# Side-chain swaps in a minibinder for a Methylobacterium DUF6894 protein

The target, a DUF6894 domain-containing protein from Methylobacterium: MPRYFIDLHDGSQPIHDEVGFDLPDLPAARAKVTRIMSAIARDMLPDVERQDYVACVRDGVGKVVYRARLSLAAEMVE

The starting binder, 84 residues long: QFLRMHYSPKYKMIILFRYHIKKEKDKKGNEYYIPIIIIQILDEDADELESYIIEFKPSKSKKEAEKEGKKIIEELTEIVKKLQ

This is the structural model for those sequences.
């Protein structure tokens, strides 16, 4: 089973996943990233105006094969 | 903001540490900063098992709040690594 590494960061210095996930294919890795991002979105703080997260999926040879960004920009309207 | 993810294959859990600084104003209009740590524990399918929101002592300095947050996340990261 292929191994994919999910590097999750806030847009500054990435912290590399050195453990990895055994997943059958890239669609499975994309689905896991989407579910992790959904978990982050559920607990985003309502009174923080900007929240940005990036996930990069690397394959077994270290190549980045998928990237996802979750962004919230919120403001009081007056 | 600040994020760390840790996967434990032994316990089949994903642990997320997130750090935010909430800016507030007191009744006199003075700005202060509240450090907030969010800890999410997910299963291997990324379904949430537990979530914690922890507020820390407010600071008048954003830079000091950022420094404290990085220190806290580093300490939590070391603890989680010992459990892997």
């Amino acid at each position: 089973m292929p191994r994919y590494f999910i590097d999750l960061h806030d847009g500054s210095q990435p912290i590399h996943d050195e453990v990895g996930f055994d997943l059958p294919d890239l669609p499975a890795a994309r689905a896991k990233v989407t579910r992790i991002m959904s978990a982050i979105a559920r607990d985003m703080l309502p009174d923080v105006e900007r929240q940005d997260y990036v996930a990069c999926v690397r394959d077994g040879v270290g190549k980045v094969v998928y990237r996802a960004r979750l962004s919230l920009a919120a403001e009081m309207v007056e | 903001q600040f994020l760390r993810m840790h996967y434990s294959p032994k316990y089949k859990m994903i642990i997320l540490f997130r750090y935010h600084i909430k800016k507030e104003k007191d009744k006199k209009g003075n700005e202060y900063y509240i450090p907030i740590i969010i800890i999410q524990i997910l299963d291997e399918d990324a379904d949430e098992l537990e979530s914690y929101i922890i507020e820390f002592k407010p600071s008048k300095s954003k830079k000091e709040a950022e420094k404290e947050g990085k220190k806290i996340i580093e300490e939590l990261t070391e603890i989680v690594k010992k459990l892997q």

The site spans a target helix running through Lys32, Arg35, Ile36, Ala39, Ile40 and Asp43, strands bearing Leu8 and Tyr53, and nearby loops. All structures and outcomes here are computed, not measured. Each design is compared with the working design, the best so far.

## R18W/K57P

What do tryptophan in the binder's second strand and proline in a loop do? They bring a large predicted loss. Arg18 hydrogen-bonds to the backbone of target Ile40 and Asp43; tryptophan touches both but loses those bonds and target Tyr53. Position 57 has no steady contact either way, though proline could strain the binder's backbone.

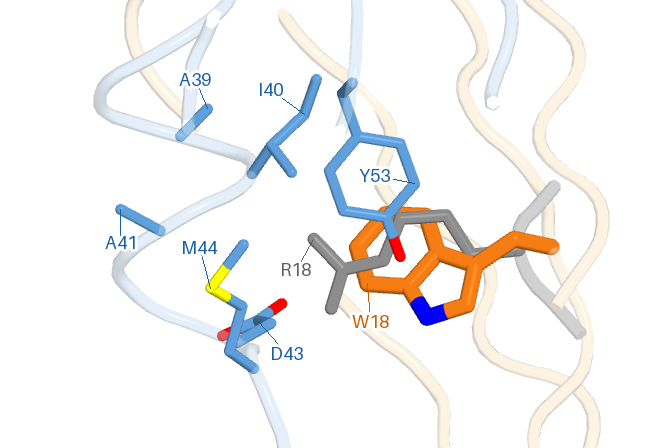
R18W beside target Ile40, Asp43 and Tyr53, with the old side chain gray, the new one orange and the target's residues blue. These views use one predicted model apiece and draw its polar contacts as dashes; the text counts only contacts that most of the models share.

## L3T/H20E

How do threonine near the N-terminus and glutamate in the second strand fare? The result is a predicted loss. Thr3 adds hydrogen bonds to target Asp10 but leaves His9, while Glu20 keeps the bond to target Tyr53 but leaves Val48. The new bonds may not repay the lost packing.

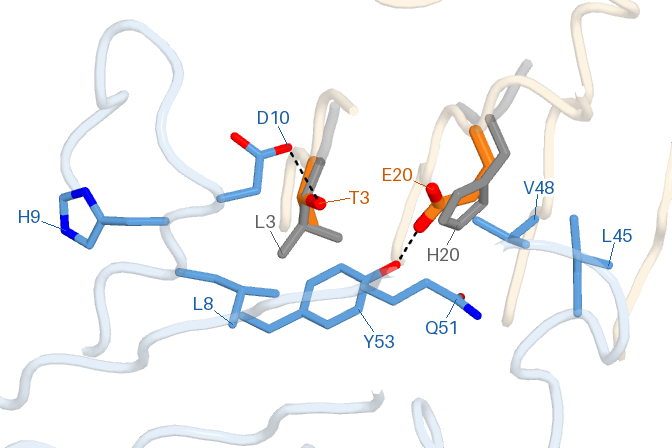
L3T and H20E with target Leu8, Asp10, Leu45 and Tyr53.

## Q1T/Y7G

What about smaller residues at the N-terminus and in the first strand? A loss is predicted. Thr1 gives up glutamine's bond to the backbone of target Asp52. Tyr7 covers target Val19 and Phe21, whereas glycine only grazes Val19, probably leaving that greasy patch bare.

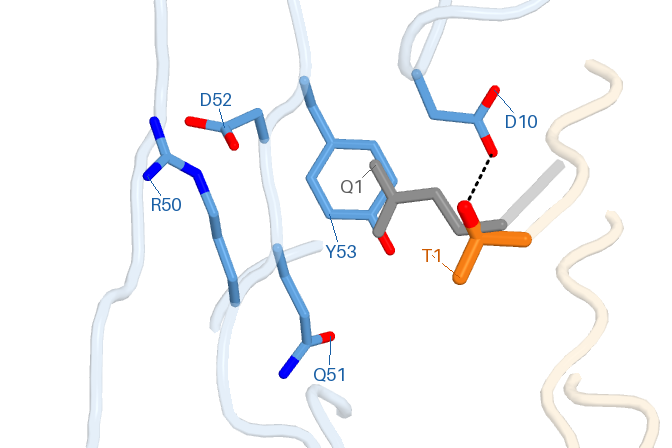
Q1T near target Asp10, Gln51 and Asp52.

## R18W/E48L

Does tryptophan 18 fare differently alongside a leucine in a binder loop? Yes: this predicted gain becomes the working design. Trp18 again rests against target Ile40 and Asp43. Glu48 forms a salt bridge with target Arg42 but sits near the like-charged Asp43; leucine lies against Arg42 without that repulsion. The relief may help, but neither swap is tested alone.

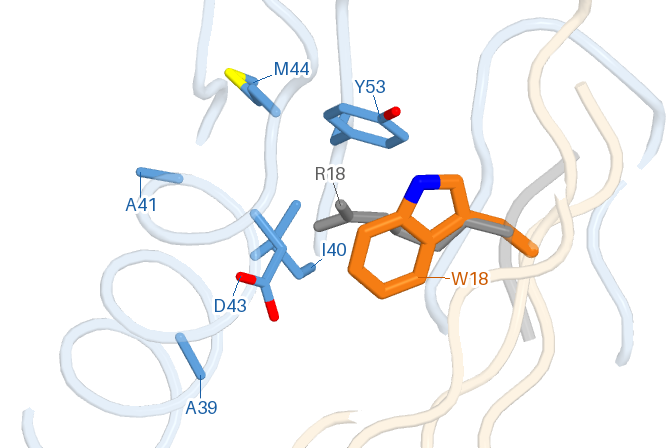
R18W with target Ala39, Ile40, Asp43 and Tyr53.

## H20R/E44I

What happens with arginine in the second strand and isoleucine in a loop? The predicted loss is large. Arg20 turns histidine's hydrogen bond with target Asp47 into a salt bridge and bonds to Gln51, but leaves Val48. Ile44 keeps the backbone bond to target Lys32. These contacts don't explain so steep a drop.

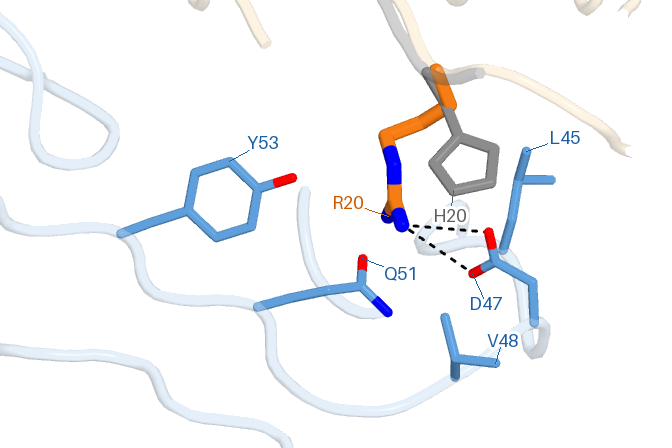
H20R among target Leu45, Asp47, Val48 and Gln51.

## L3I

Does moving a branch point in the N-terminal loop matter? The prediction is essentially unchanged. Isoleucine keeps target Leu8 and Tyr53 and adds His9 and Ile40, while binder His20 trades its bond with target Asp47 for one with Gln51. The swap is not kept.

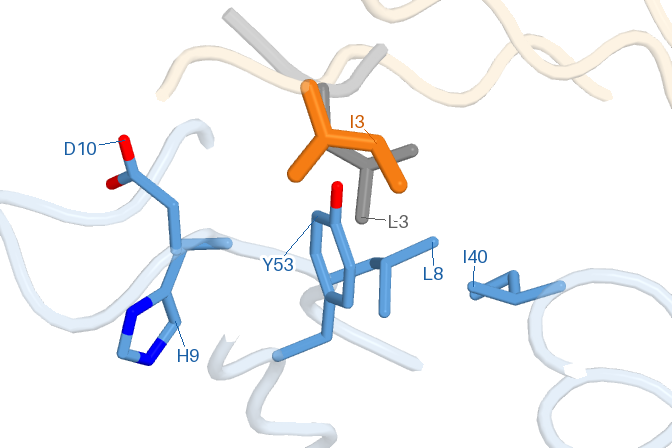
L3I with target Leu8, His9, Ile40 and Tyr53.

## A46L/L48Y

How do two bigger residues do in the loop after the third strand? They produce a large predicted loss, and the binder can no longer be placed reliably. Ala46 and Leu48 lie against target Arg35 and Arg42 respectively, so extra bulk may crowd the helix.

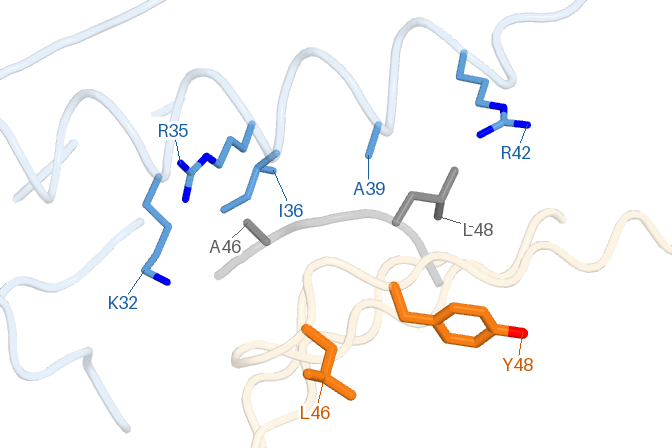
A46L/L48Y laid onto the earlier design's pose, beside target Arg35, Ala39 and Arg42.

## R4W/P9I

What comes of tryptophan in the first strand and isoleucine in the following loop? A predicted loss. Position 4 still touches target Ile15 and position 9 still touches Val19, so the contacts offer no explanation.

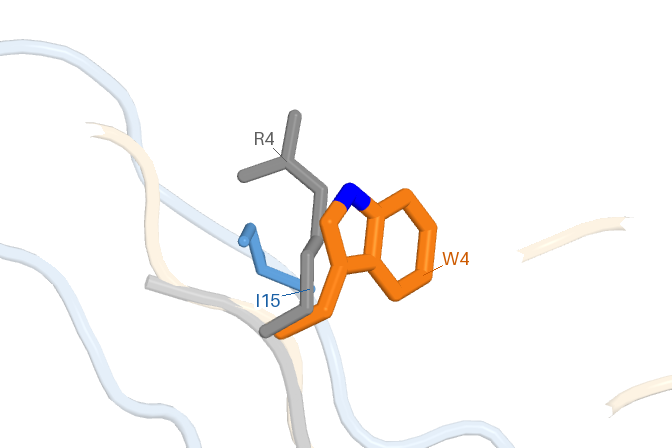
R4W next to target Ile15.

## H20K

Can lysine stand in for the second strand's histidine? It gives a predicted loss. Lys20 keeps target Leu45 and bonds to Gln51, but loses Val48 and the bond to Asp47. Histidine's compact ring may fit this loop better than a flexible, charged chain.

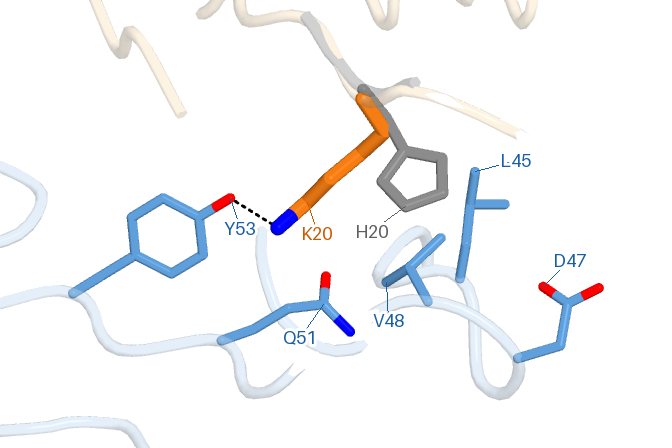
H20K with target Leu45, Asp47, Val48 and Gln51.

## L3I/L16I

What if isoleucine goes into both the N-terminal loop and the second strand? The pair earns a predicted gain and is carried forward. Ile3 adds target His9, Asp10 and Ile40. Ile16 keeps target Ile40 but releases Ile36, which binder Met5 now reaches. Since L3I alone is neutral, L16I seems to matter, by itself or in partnership, perhaps because β-branched residues suit strands.

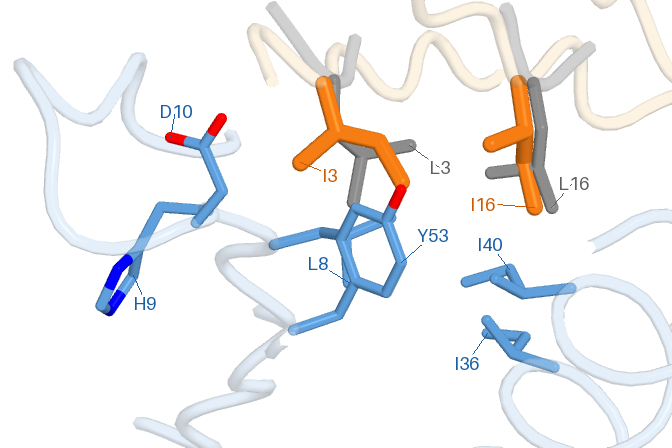
L3I and L16I with target Leu8, Ile36, Ile40 and Tyr53.

## I36M/L42F

How does the third strand take methionine and phenylalanine? With a predicted loss. Binder Met36 keeps target Leu45, and Phe42 keeps target Ile36 and Ala39. Nearby packing shifts, however: binder Ile16 gains contacts, while Met5 loses target Ile36 and Leu48 loses target Arg42. The ring may be displacing its neighbours.

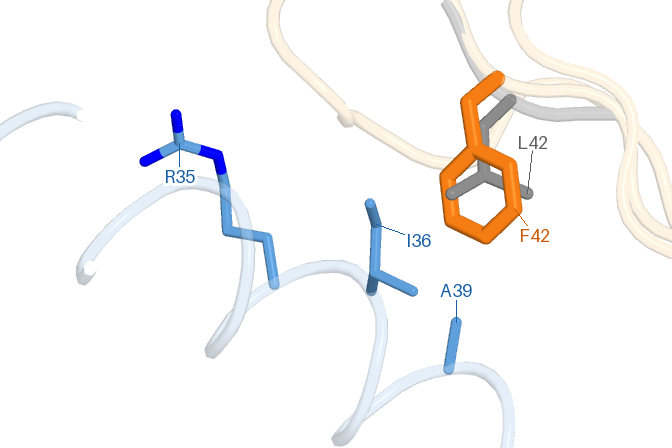
L42F against target Arg35, Ile36 and Ala39.

## D45E

Does lengthening an acidic loop residue change anything? The predicted outcome stays level, and the swap is dropped. Both residues bond to target Arg35 through their backbone, so side-chain length probably matters little.

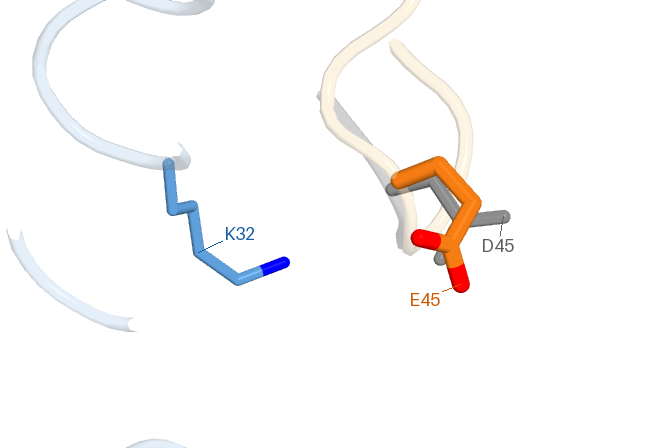
D45E near target Lys32.

## P9V/Q40K

What about valine in a loop and lysine in the third strand? Together they give a predicted loss. Val9 hardly reaches target Val19, which proline rests on. Lys40 replaces glutamine's hydrogen bond to target Asp43 with a salt bridge, but no longer nestles against Ala39, and binder Leu48 loses target Arg42. The charge pair may not cover those costs.

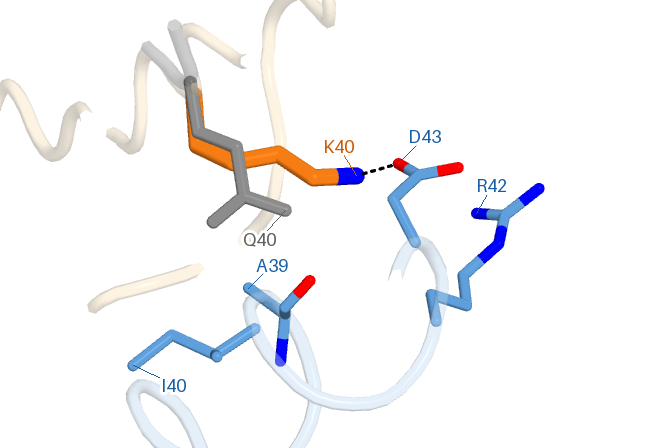
Q40K with target Ala39, Arg42 and Asp43.

## I16W

What does tryptophan do at position 16 of the second strand? It causes a large predicted loss, leaving the binding mode uncertain. Ile16 sits against target Ile40, in a space probably too tight for an indole ring.

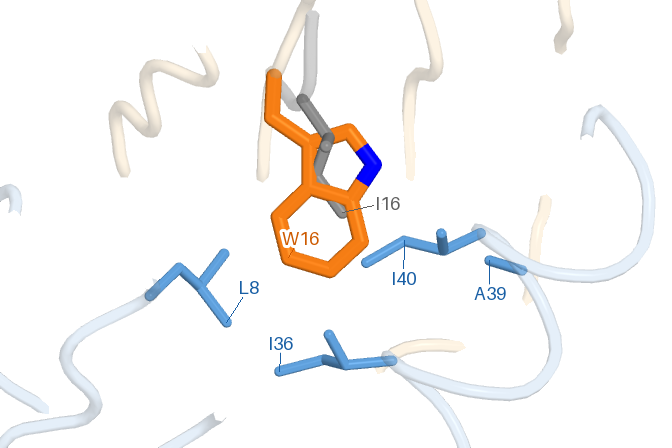
I16W among target Leu8, Ile36, Ala39 and Ile40.

## I3L/Y7R

What follows from restoring leucine 3 and putting arginine in the first strand? A large loss is predicted. Leu3 gives up target His9, Asp10 and Ile40, and binder Met5 loses target Ile36. Arg7 keeps target Val19 and Phe21 and bonds to Gly20's backbone, but its charge may suit that patch poorly. Either swap could be responsible.

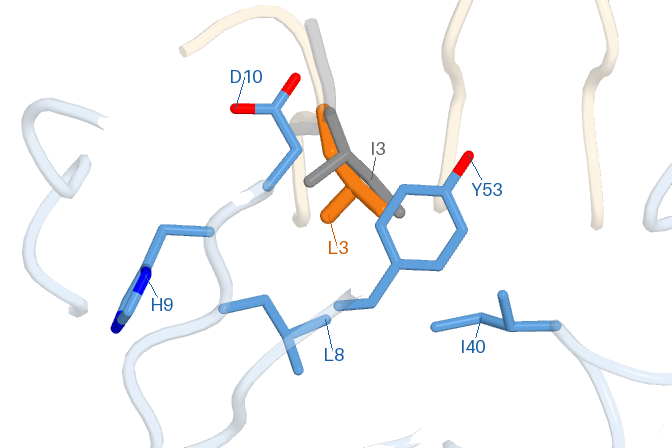
I3L with target Leu8, His9, Asp10, Ile40 and Tyr53.

## Y7W

And a larger aromatic in the first strand? The prediction holds steady, so tyrosine stays. Tryptophan covers target Val19 and Phe21 too, and its added bond to Gly20's backbone brings no evident benefit.

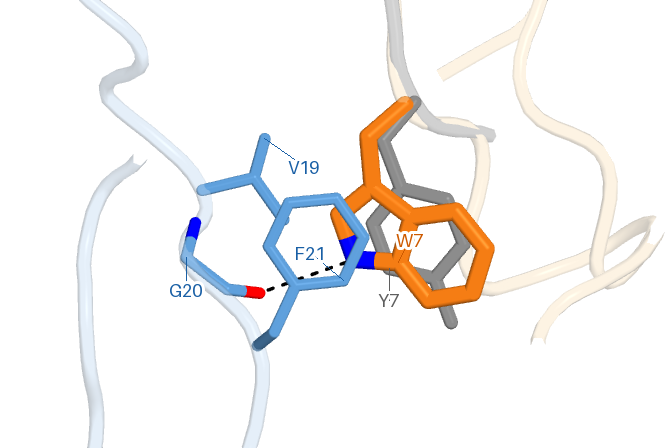
Y7W over target Val19, Gly20 and Phe21.

## A46L/S51N

How does leucine 46 do when paired with asparagine in the fourth strand? This is a large predicted loss, with no dependable docking arrangement. Ala46 touches target Arg35, and Ser51 bonds to target Asp43. Both designs containing A46L lose their footing, which suggests crowding, though it is never isolated.

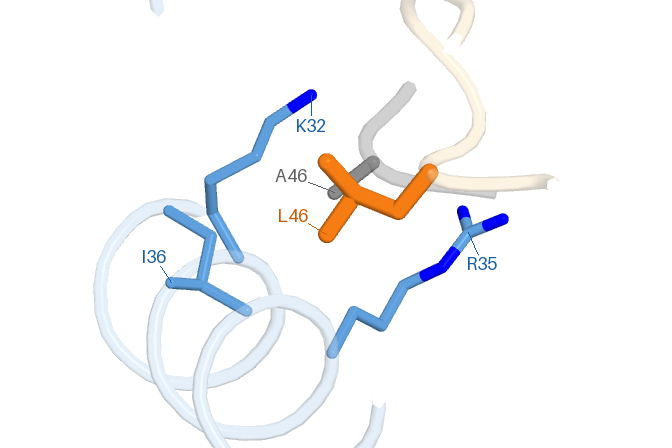
A46L beside target Lys32, Arg35 and Ile36.

## Q1S

What does serine do at the N-terminus? It delivers a predicted gain and is kept. In the working design, Gln1 bonds to target Gln51 and Tyr53. Ser1 instead lies against target His9, bonds to Asp10's backbone, and uses its own backbone to bond with Ser12 and Gln13. A small polar residue apparently lets the terminus tuck into this loop.

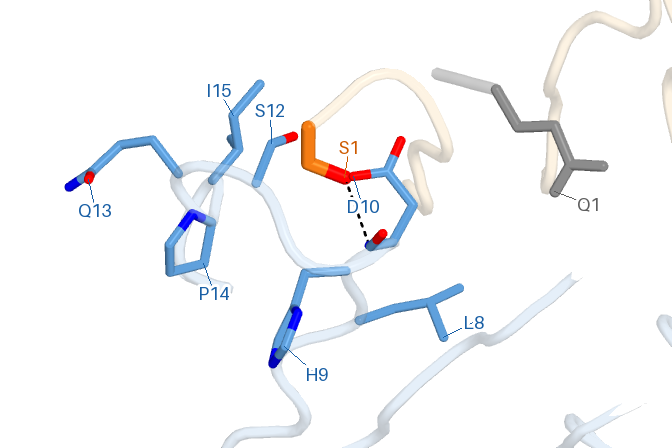
Q1S with the old binder laid onto the new pose, beside target His9, Asp10, Ser12 and Gln13.

## What this target wants

The best design carries Q1S/L3I/L16I/R18W/E48L, a large predicted gain over the start, with a confidently modelled interface.

Its sequence: SFIRMHYSPKYKMIIIFWYHIKKEKDKKGNEYYIPIIIIQILDEDADLLESYIIEFKPSKSKKEAEKEGKKIIEELTEIVKKLQ

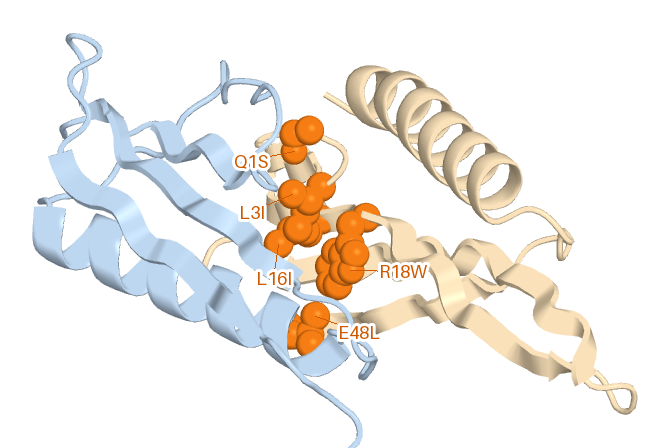
The final complex, with the target pale blue, the binder pale orange and the side chains that differ from the start as orange spheres.

The predictions favor a hydrophobic centre of moderate size: binder Ile3, Met5, Ile16 and Leu42 against target Leu8, Phe21, Ile36 and Ile40. They favor an aromatic at binder position 7, over target Val19 and Phe21, and support Trp18 and Leu48 as a pair along the target helix.

Around that centre, they favor serine at position 1 and histidine at 20. Binder Gln40 and Ser51 supply neutral hydrogen bonds to target Asp43, while binder Asp47 and Lys62 form salt bridges with target Arg35 and Glu49.

They disfavor tryptophan at binder position 16, lysine at 20 and, less certainly, extra bulk at 42 and 46 or replacing Pro9. An added salt bridge or hydrogen bond is no guarantee of a predicted gain, especially when packing is lost to make it.